# Fitting a minibinder to a greasy patch with a charged rim

A protein surface that mixes hydrocarbon with charge asks two things of a binder: cover the greasy parts, and give the charged groups either a partner or access to water. This site on an aldolase from Haematospirillum poses that problem, with nonpolar side chains lying along helices edged by acidic and basic ones.

The target sequence: MAEVFRDREKAFEAQFGHDQDLAFRIRARGNKVLGLWVAEALGIAGGGAEEYARSLVAVALEKAGEEGVIRKILTDFQERDVDMTEARLKVKIEKIMVEARDSILRDG

The starting minibinder, 78 residues long: MLERMLRRLTDEEIERELRFLERARRRGRSAGRLFSGAELRREFPSEPGFRGLQFMEVFPDAFAEEAERELRRRRAAA

In silico complex, binder last:
């Protein structure tokens, strides 16, 4: 019994360090991909798409993080008369984050 | 927006982040894989510096340009 707890504790510590590294990379890549996707949906091309993605990643780094990103995206869609709801946007964001995780896991 | 984050940092904090990026580039590391988690925890144990490094990870050139511009702005204002 005690040896099982010690083994789980060691596994937890190793997994905890890996999970933090993974979370850092998922957030960074996912927010960049999200910004590029939104730029495309808004009809912004080329260097403008990268500029949009940079601005979105910066918003994601603020304290309000996800809520700030959602508000920015919804505002930008409204200004372009593109129909987008908060609920649909949240679903898309989740899909992008899952894809970012899968991409990072494939690349190792 | 990145400008707002950089304005919260001291000159020393910005310079430390720039040096960290320069070291990663000298090792030939590319965007998306600039740092290990161990490096981040060792160099930046608190969370505030960690946020700037996420931007740096995916937009290293833009980070360097904005950070250097902010330091120049501060020197011009002094």
């Amino acid at each position: 019994m005690a040896e099982v707890f010690r083994d789980r504790e060691k596994a937890f510590e190793a997994q905890f360090g890996h999970d933090q590294d993974l979370a850092f990379r998922i957030r960074a890549r996912g927010n960049k991909v999200l910004g590029l996707w939104v730029a495309e949906a808004l009809g912004i091309a080329g260097g403008g798409a990268e500029e949009y993605a940079r601005s979105l990643v910066a918003v994601a780094l603020e304290k309000a993080g996800e809520e700030g990103v959602i508000r920015k995206i919804l505002t930008d869609f409204q200004e372009r008369d593109v129909d987008m709801t908060e609920a649909r946007l949240k679903v898309k964001i989740e899909k992008i984050m899952v894809e970012a995780r899968d991409s990072i896991l494939r690349d190792g | 927006m990145l400008e707002r984050m950089l304005r919260r940092l001291t000159d020393e904090e910005i310079e430390r982040e720039l040096r960290f990026l320069e070291r990663a580039r000298r090792r030939g590391r590319s965007a998306g894989r600039l740092f290990s988690g161990a490096e981040l925890r060792r160099e930046f144990p608190s969370e505030p510096g960690f946020r700037g490094l996420q931007f740096m990870e995916v937009f290293p050139d833009a980070f360097a340009e904005e950070a250097e511009r902010e330091l120049r702005r501060r020197r011009a204002a002094a």

All structures and binding effects described here are computed, and none is measured.

In the starting model, the binder's fourth helix lies across target Phe24, Ala28, Val57 and Leu61, while its first and third helices form salt bridges at the edges. Each design makes several replacements in the running best, initially the starting sequence, and is compared with it.

## The fourth helix and its neighbours

The first design combines Gln54Arg and Val58Ala, and the predicted effect is negative. Binder Gln54 originally rests against target Phe24 and Leu61, while binder Val58 covers target Ala28 and Lys32. The variant has no reliable modelled placement, so lost packing from the smaller alanine is only a possible explanation.

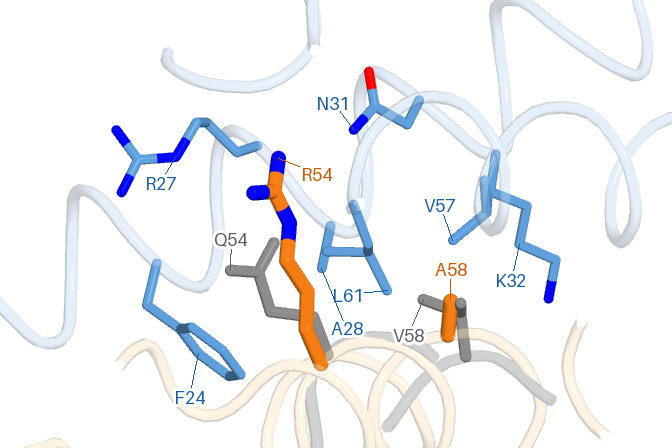
Gln54Arg and Val58Ala, with old side chains gray, new ones orange, and target residues including Phe24, Lys32 and Leu61 blue. These views use one predicted model apiece and draw its polar contacts as dashes; the description keeps to bonds found in a majority of the models.

Arg33Gln with Leu53Lys also has a negative predicted effect. The loop replacement removes a positive charge near target Arg25, but the helix replacement puts a charge where leucine meets target Phe24. That trade may be unfavorable, though the new contacts are uncertain.

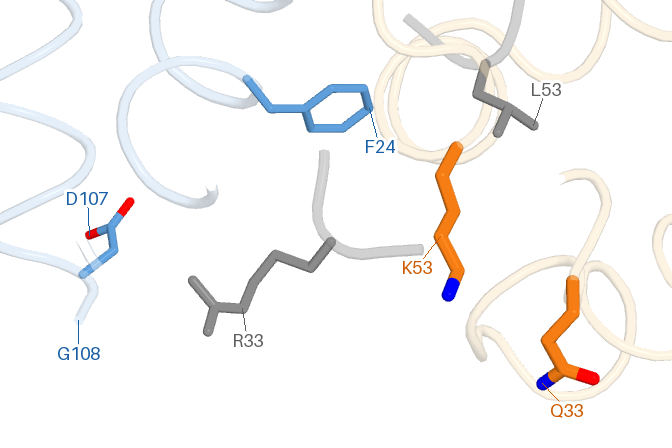
Arg33Gln and Leu53Lys overlaid on the earlier pose, with target Phe24 and Asp107.

For Glu57Asp plus Phe59Ile, the predicted effect is negative. Binder Glu57 lies against target Phe24 and Ala28. Just past the helix, binder Phe59 sits among target Lys32, Glu50, Ala53, Arg54 and Val57. Both new side chains have less reach, which may be why no convincing complex emerges.

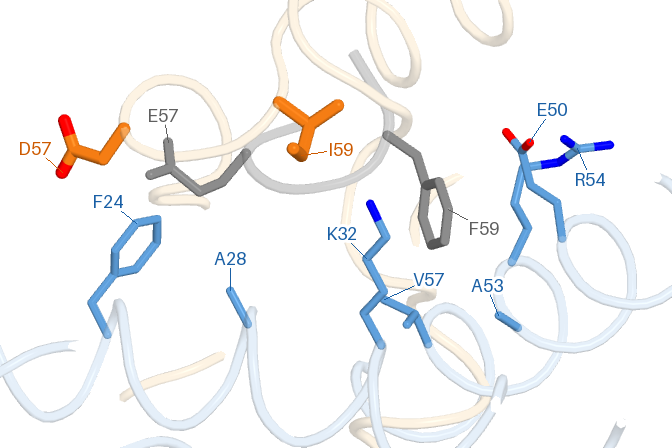
Phe59Ile and Glu57Asp on the earlier pose, with target Phe24, Lys32 and Arg54.

Pairing Phe55Asp with Phe59Leu gives a negative predicted effect. Binder Phe55 covers target Arg54, Val57 and Ala58. Aspartate could in principle pair with the arginine, but is a poor match for the nonpolar neighbours. With both rings gone, the binder's position is unresolved.

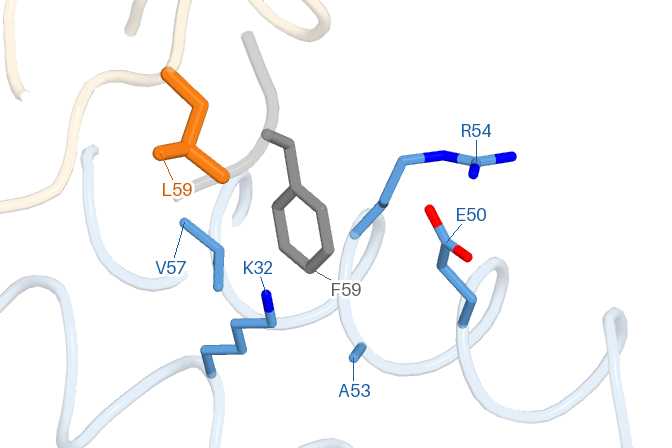
Phe59Leu overlaid on the earlier pose among target Lys32, Glu50 and Arg54.

The predicted effect of Phe50Val with Phe55Trp is negative. Binder Phe50 only grazes target Phe24, whereas binder Phe55 is well engaged. Tryptophan may be too bulky for the latter spot, but there is no dependable structure to check, and either replacement could be responsible.

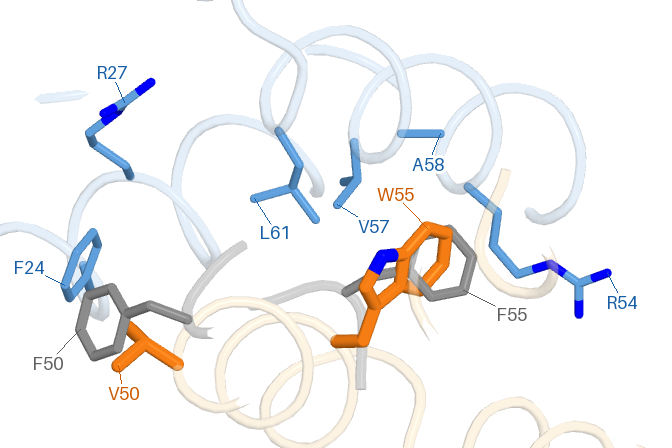
Phe55Trp and Phe50Val with target Phe24, Arg54, Val57 and Leu61.

Phe55Leu, Glu57Lys, Val58Leu and Ala62Thr together have a negative predicted effect. They alter much of the helix's contact face, plus the alanine resting on target Arg54. The resulting geometry is uncertain, and the lost ring, reversed charge and added bulk are all plausible costs.

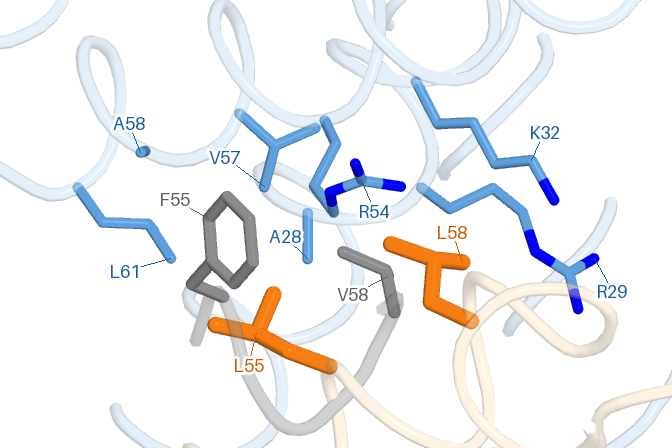
Val58Leu and Phe55Leu with target Ala28, Lys32 and Val57.

With Met1Tyr, Leu53Tyr, Phe55Asn and Glu57Pro, the predicted effect is again negative. Binder Met1 is peripheral, but the other positions all press against the target. Proline may disrupt the fourth helix, and asparagine offers little nonpolar surface. No trustworthy placement results, and the starting sequence remains the running best.

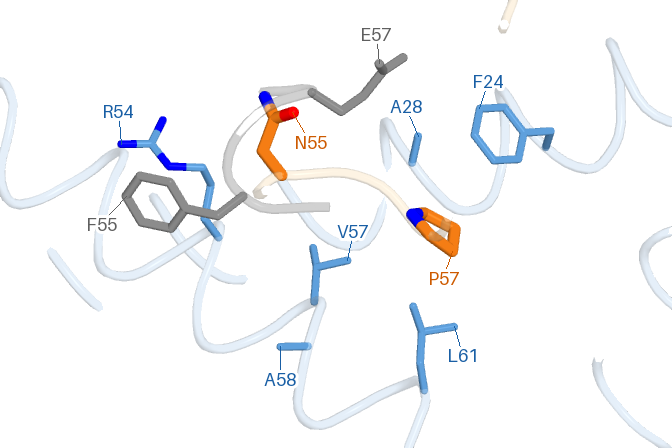
Phe55Asn and Glu57Pro with target Phe24, Ala28 and Val57.

## Around target Phe24 and Glu50

The next design carries Ala31Ile, Gly52Ala, Phe59Tyr and Glu68Arg, and its predicted effect is strongly positive. Binder Tyr59 keeps the old ring's neighbours and adds hydrogen bonds to target Glu50 and the backbone of target Arg54. Binder Ile31 reaches target Phe24, which alanine does not, while binder positions 52 and 68 make no lasting target contact.

Elsewhere, binder Arg51 gains a hydrogen bond to the backbone of target Glu62, binder Val58 loses its backbone bond to target Lys32, and binder Ala62 eases off target Arg54. Tyrosine's polar tip and isoleucine's added surface are plausible contributors, though neither is tested alone. All four replacements enter the running best.

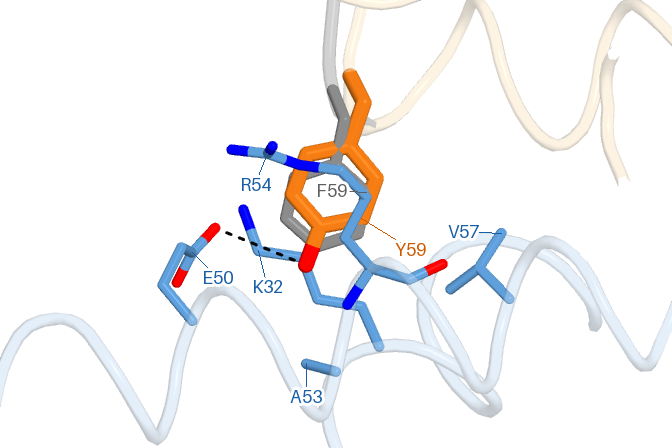
Phe59Tyr among target Lys32, Glu50, Ala53, Arg54 and Val57.

Ala38Met, Leu53Ile, Phe55Leu and Glu57Asp produce a strongly negative predicted effect. Binder Ala38 only brushes target Asp21, but the others cover the patch spanning target Phe24 and Leu61. The variant cannot be placed reliably, which suggests that similar chemistry may not make up for a different shape.

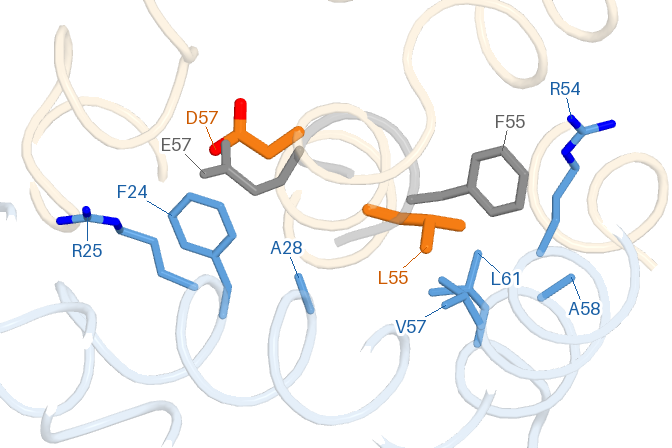
Phe55Leu and Glu57Asp on the earlier pose, with target Phe24, Arg25 and Val57.

For Ile31Trp with Tyr59Glu, the predicted effect is strongly negative too. Tryptophan may crowd target Phe24, while glutamate gives up the tyrosine ring and would bring a negative charge near target Glu50. Both readings rest on the old contacts, since the new arrangement is unclear.

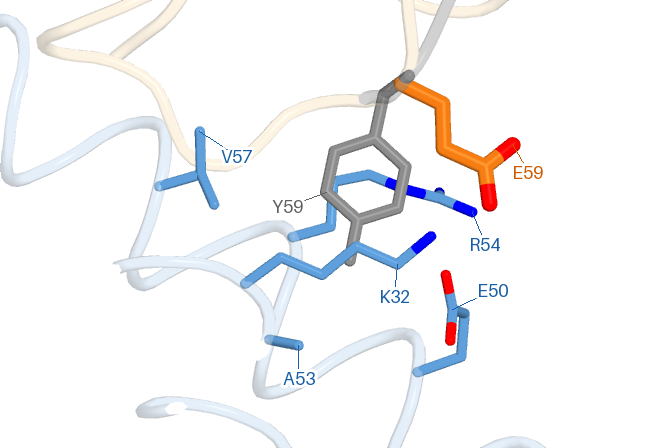
Tyr59Glu overlaid on the earlier pose, with target Lys32, Glu50 and Arg54.

## The edges at target Arg25 and Glu62

Arg4Lys plus Arg33Glu has an essentially neutral predicted effect. Binder Arg4's salt bridge to target Glu62 gives way to a glancing contact, and binder Glu33, despite its complementary charge, only skims target Arg25. The running best is unchanged.

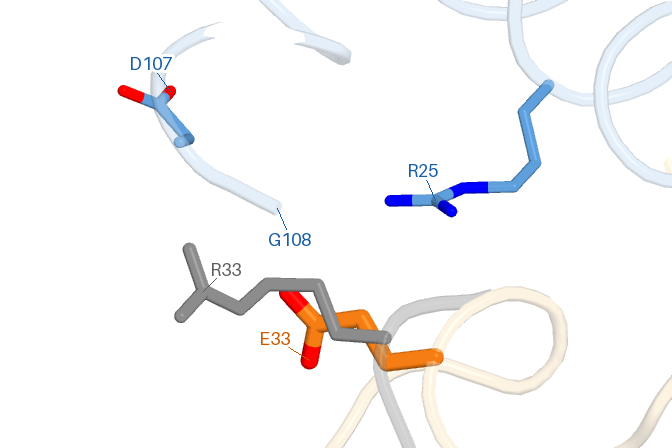
Arg33Glu with target Arg25, Asp107 and Gly108.

When Met5His accompanies Arg33Glu, the predicted effect is positive. Histidine lies against target Leu61 as methionine does, and binder Glu33 stays marginal. Binder Arg8 gains a salt bridge to target Glu62, and binder Arg51 gains packing and a hydrogen bond at target Lys63. Meanwhile, binder Met1 and Phe50 loosen from target Ala58 and Phe24, respectively. The previous design hints that histidine matters, but its Arg4Lys clouds the comparison. Both replacements are carried forward.

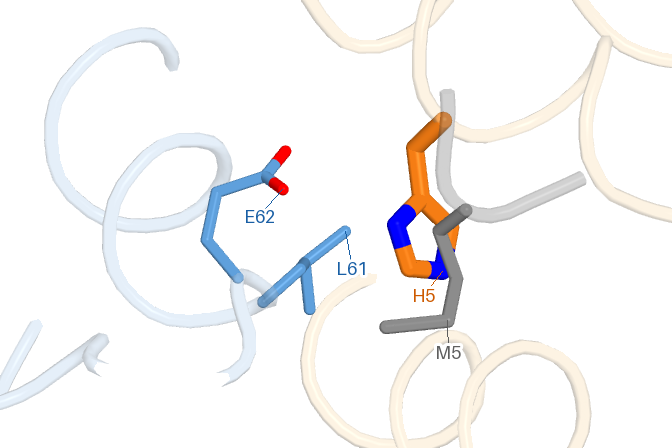
Met5His beside target Leu61 and Glu62.

Combining Met1Leu, Arg8Ala, Arg51Lys and Phe55Ala has a large negative predicted effect. Binder Ala55 hardly reaches the surface that phenylalanine covers, and binder Ala8 loses the salt bridge. Binder Lys51 keeps its bond to the backbone of target Glu62, but leaves target Lys63 and sits near the like-charged target Arg8. New contacts, including binder Leu1 against target Arg54 and Ser55, do not compensate. The missing ring is a likely cost, though it is not isolated.

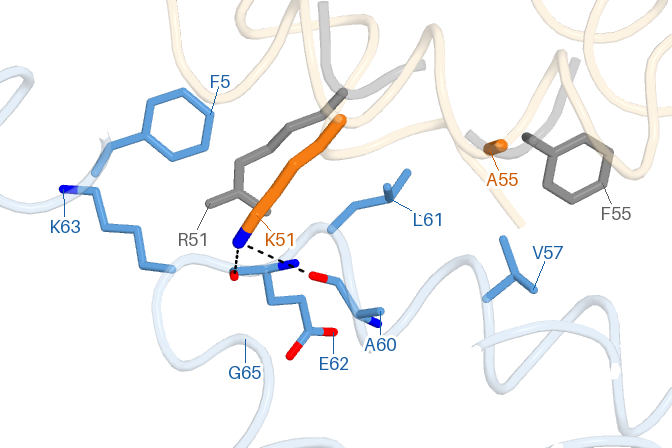
Arg51Lys and Phe55Ala with target Val57, Leu61, Glu62 and Lys63.

Arg51Ala with Ala62Pro yields a positive predicted effect. Binder Pro62 settles against target Arg54, and binder Phe50 returns to target Phe24. Yet binder Ala51 gives up arginine's hydrogen bonds to the target backbone, and binder Arg8 loses its salt bridge. Proline may help by stiffening the start of the fifth helix, but the contacts alone do not explain the gain. Both replacements join the running best.

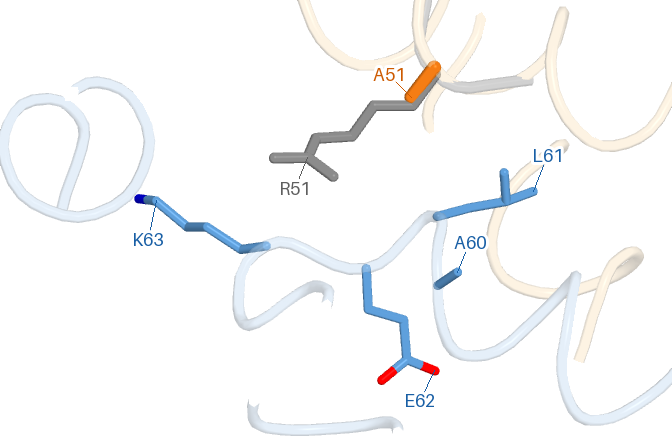
Arg51Ala beside target Leu61, Glu62 and Lys63.

## The third helix and other flanking positions

The predicted effect of Ile31Val with Arg41Asp is negative. The shorter valine loses contact with target Phe24. Binder Asp41 trades a faint touch on target Gln20 for a salt bridge with target Arg6, and other contacts appear at target Phe5 and Arg6. These may be worth less than the lost nonpolar packing.

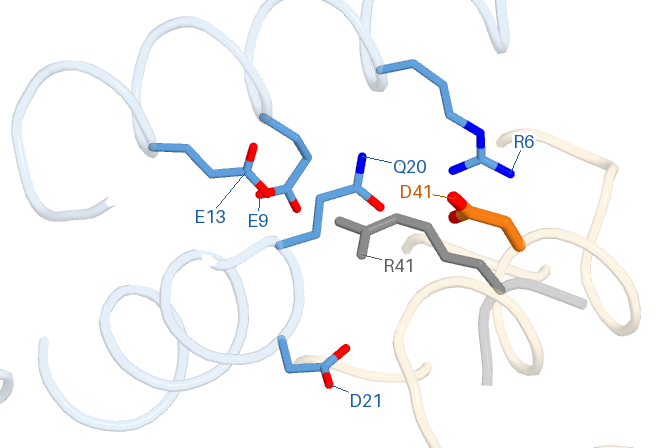
Arg41Asp with target Arg6, Gln20 and Asp21.

Leu2Met and Ala38Tyr together give a negative predicted effect. Binder Met2 now leans on target Leu61, but binder Phe55 loses its contact there. Binder Tyr38 also lacks the backbone hydrogen bond that alanine makes to target Asp21, perhaps because its bulk prevents a close approach.

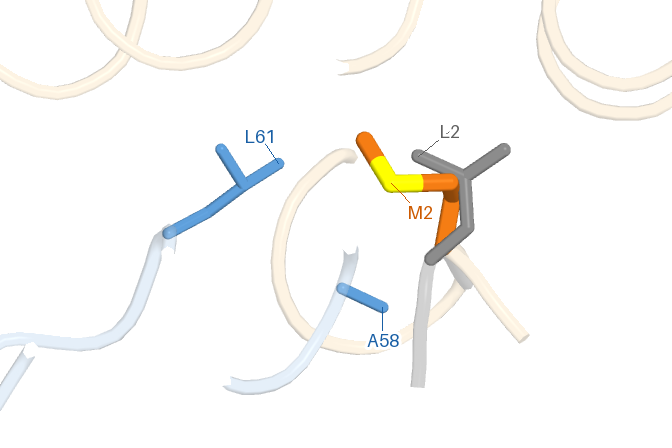
Leu2Met beside target Ala58 and Leu61.

For Ile31Glu, Glu33Asp, Arg41Trp and Glu57Leu, the predicted effect is strongly negative. Binder positions 33 and 41 are marginal beforehand, but binder Ile31 and Glu57 both contact target Phe24, and that glutamate also pairs with target Arg25. Charging a nonpolar contact and removing a salt bridge could both hurt, although the variant has no credible placement to confirm it.

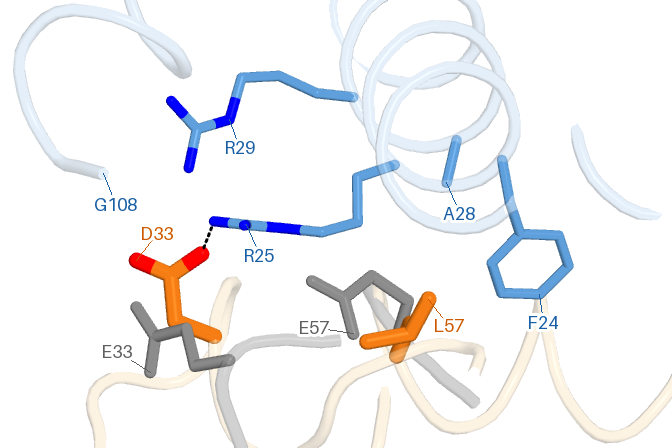
Glu57Leu and Glu33Asp with target Phe24, Arg25 and Ala28.

## The interface as a whole

The best design overall carries Met5His, Ala31Ile, Arg33Glu, Arg51Ala, Gly52Ala, Phe59Tyr, Ala62Pro and Glu68Arg. Relative to the start, the predicted effect is strongly positive, and the interface is modelled with confidence.

Its sequence: MLERHLRRLTDEEIERELRFLERARRRGRSIGELFSGAELRREFPSEPGFAALQFMEVYPDPFAEEARRELRRRRAAA

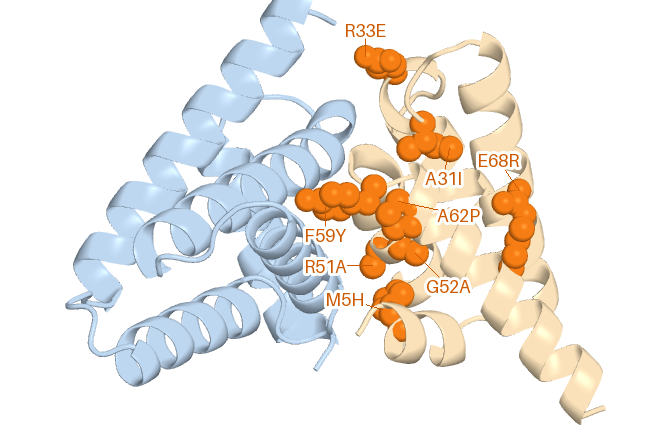
The final complex, with the target pale blue, the binder pale orange and side chains that differ from the start as orange spheres.

The predictions favor a closely fitted nonpolar core. Binder Ile31, Leu40, Phe50 and Leu53 gather around target Phe24, binder Val58 covers target Ala28, and binder Phe55 spreads across target Arg54, Val57, Ala58 and Leu61. Where that core meets charge, they favor side chains that both pack and make polar bonds: binder Tyr59 toward target Glu50, and binder Glu57 toward target Arg25. At the rim, the favored design sets binder Arg4 by target Glu62, binder His5 on target Leu61, binder Pro62 on target Arg54, and the small binder Ala38 near target Asp21.

Because the replacements come in groups, rules for single positions remain inferences. Still, the predictions argue against replacing binder Phe55 or Glu57, removing the ring at binder position 59, or putting charge at binder positions 31 and 53. They favor preserving the central packing over collecting extra polar contacts at the edge.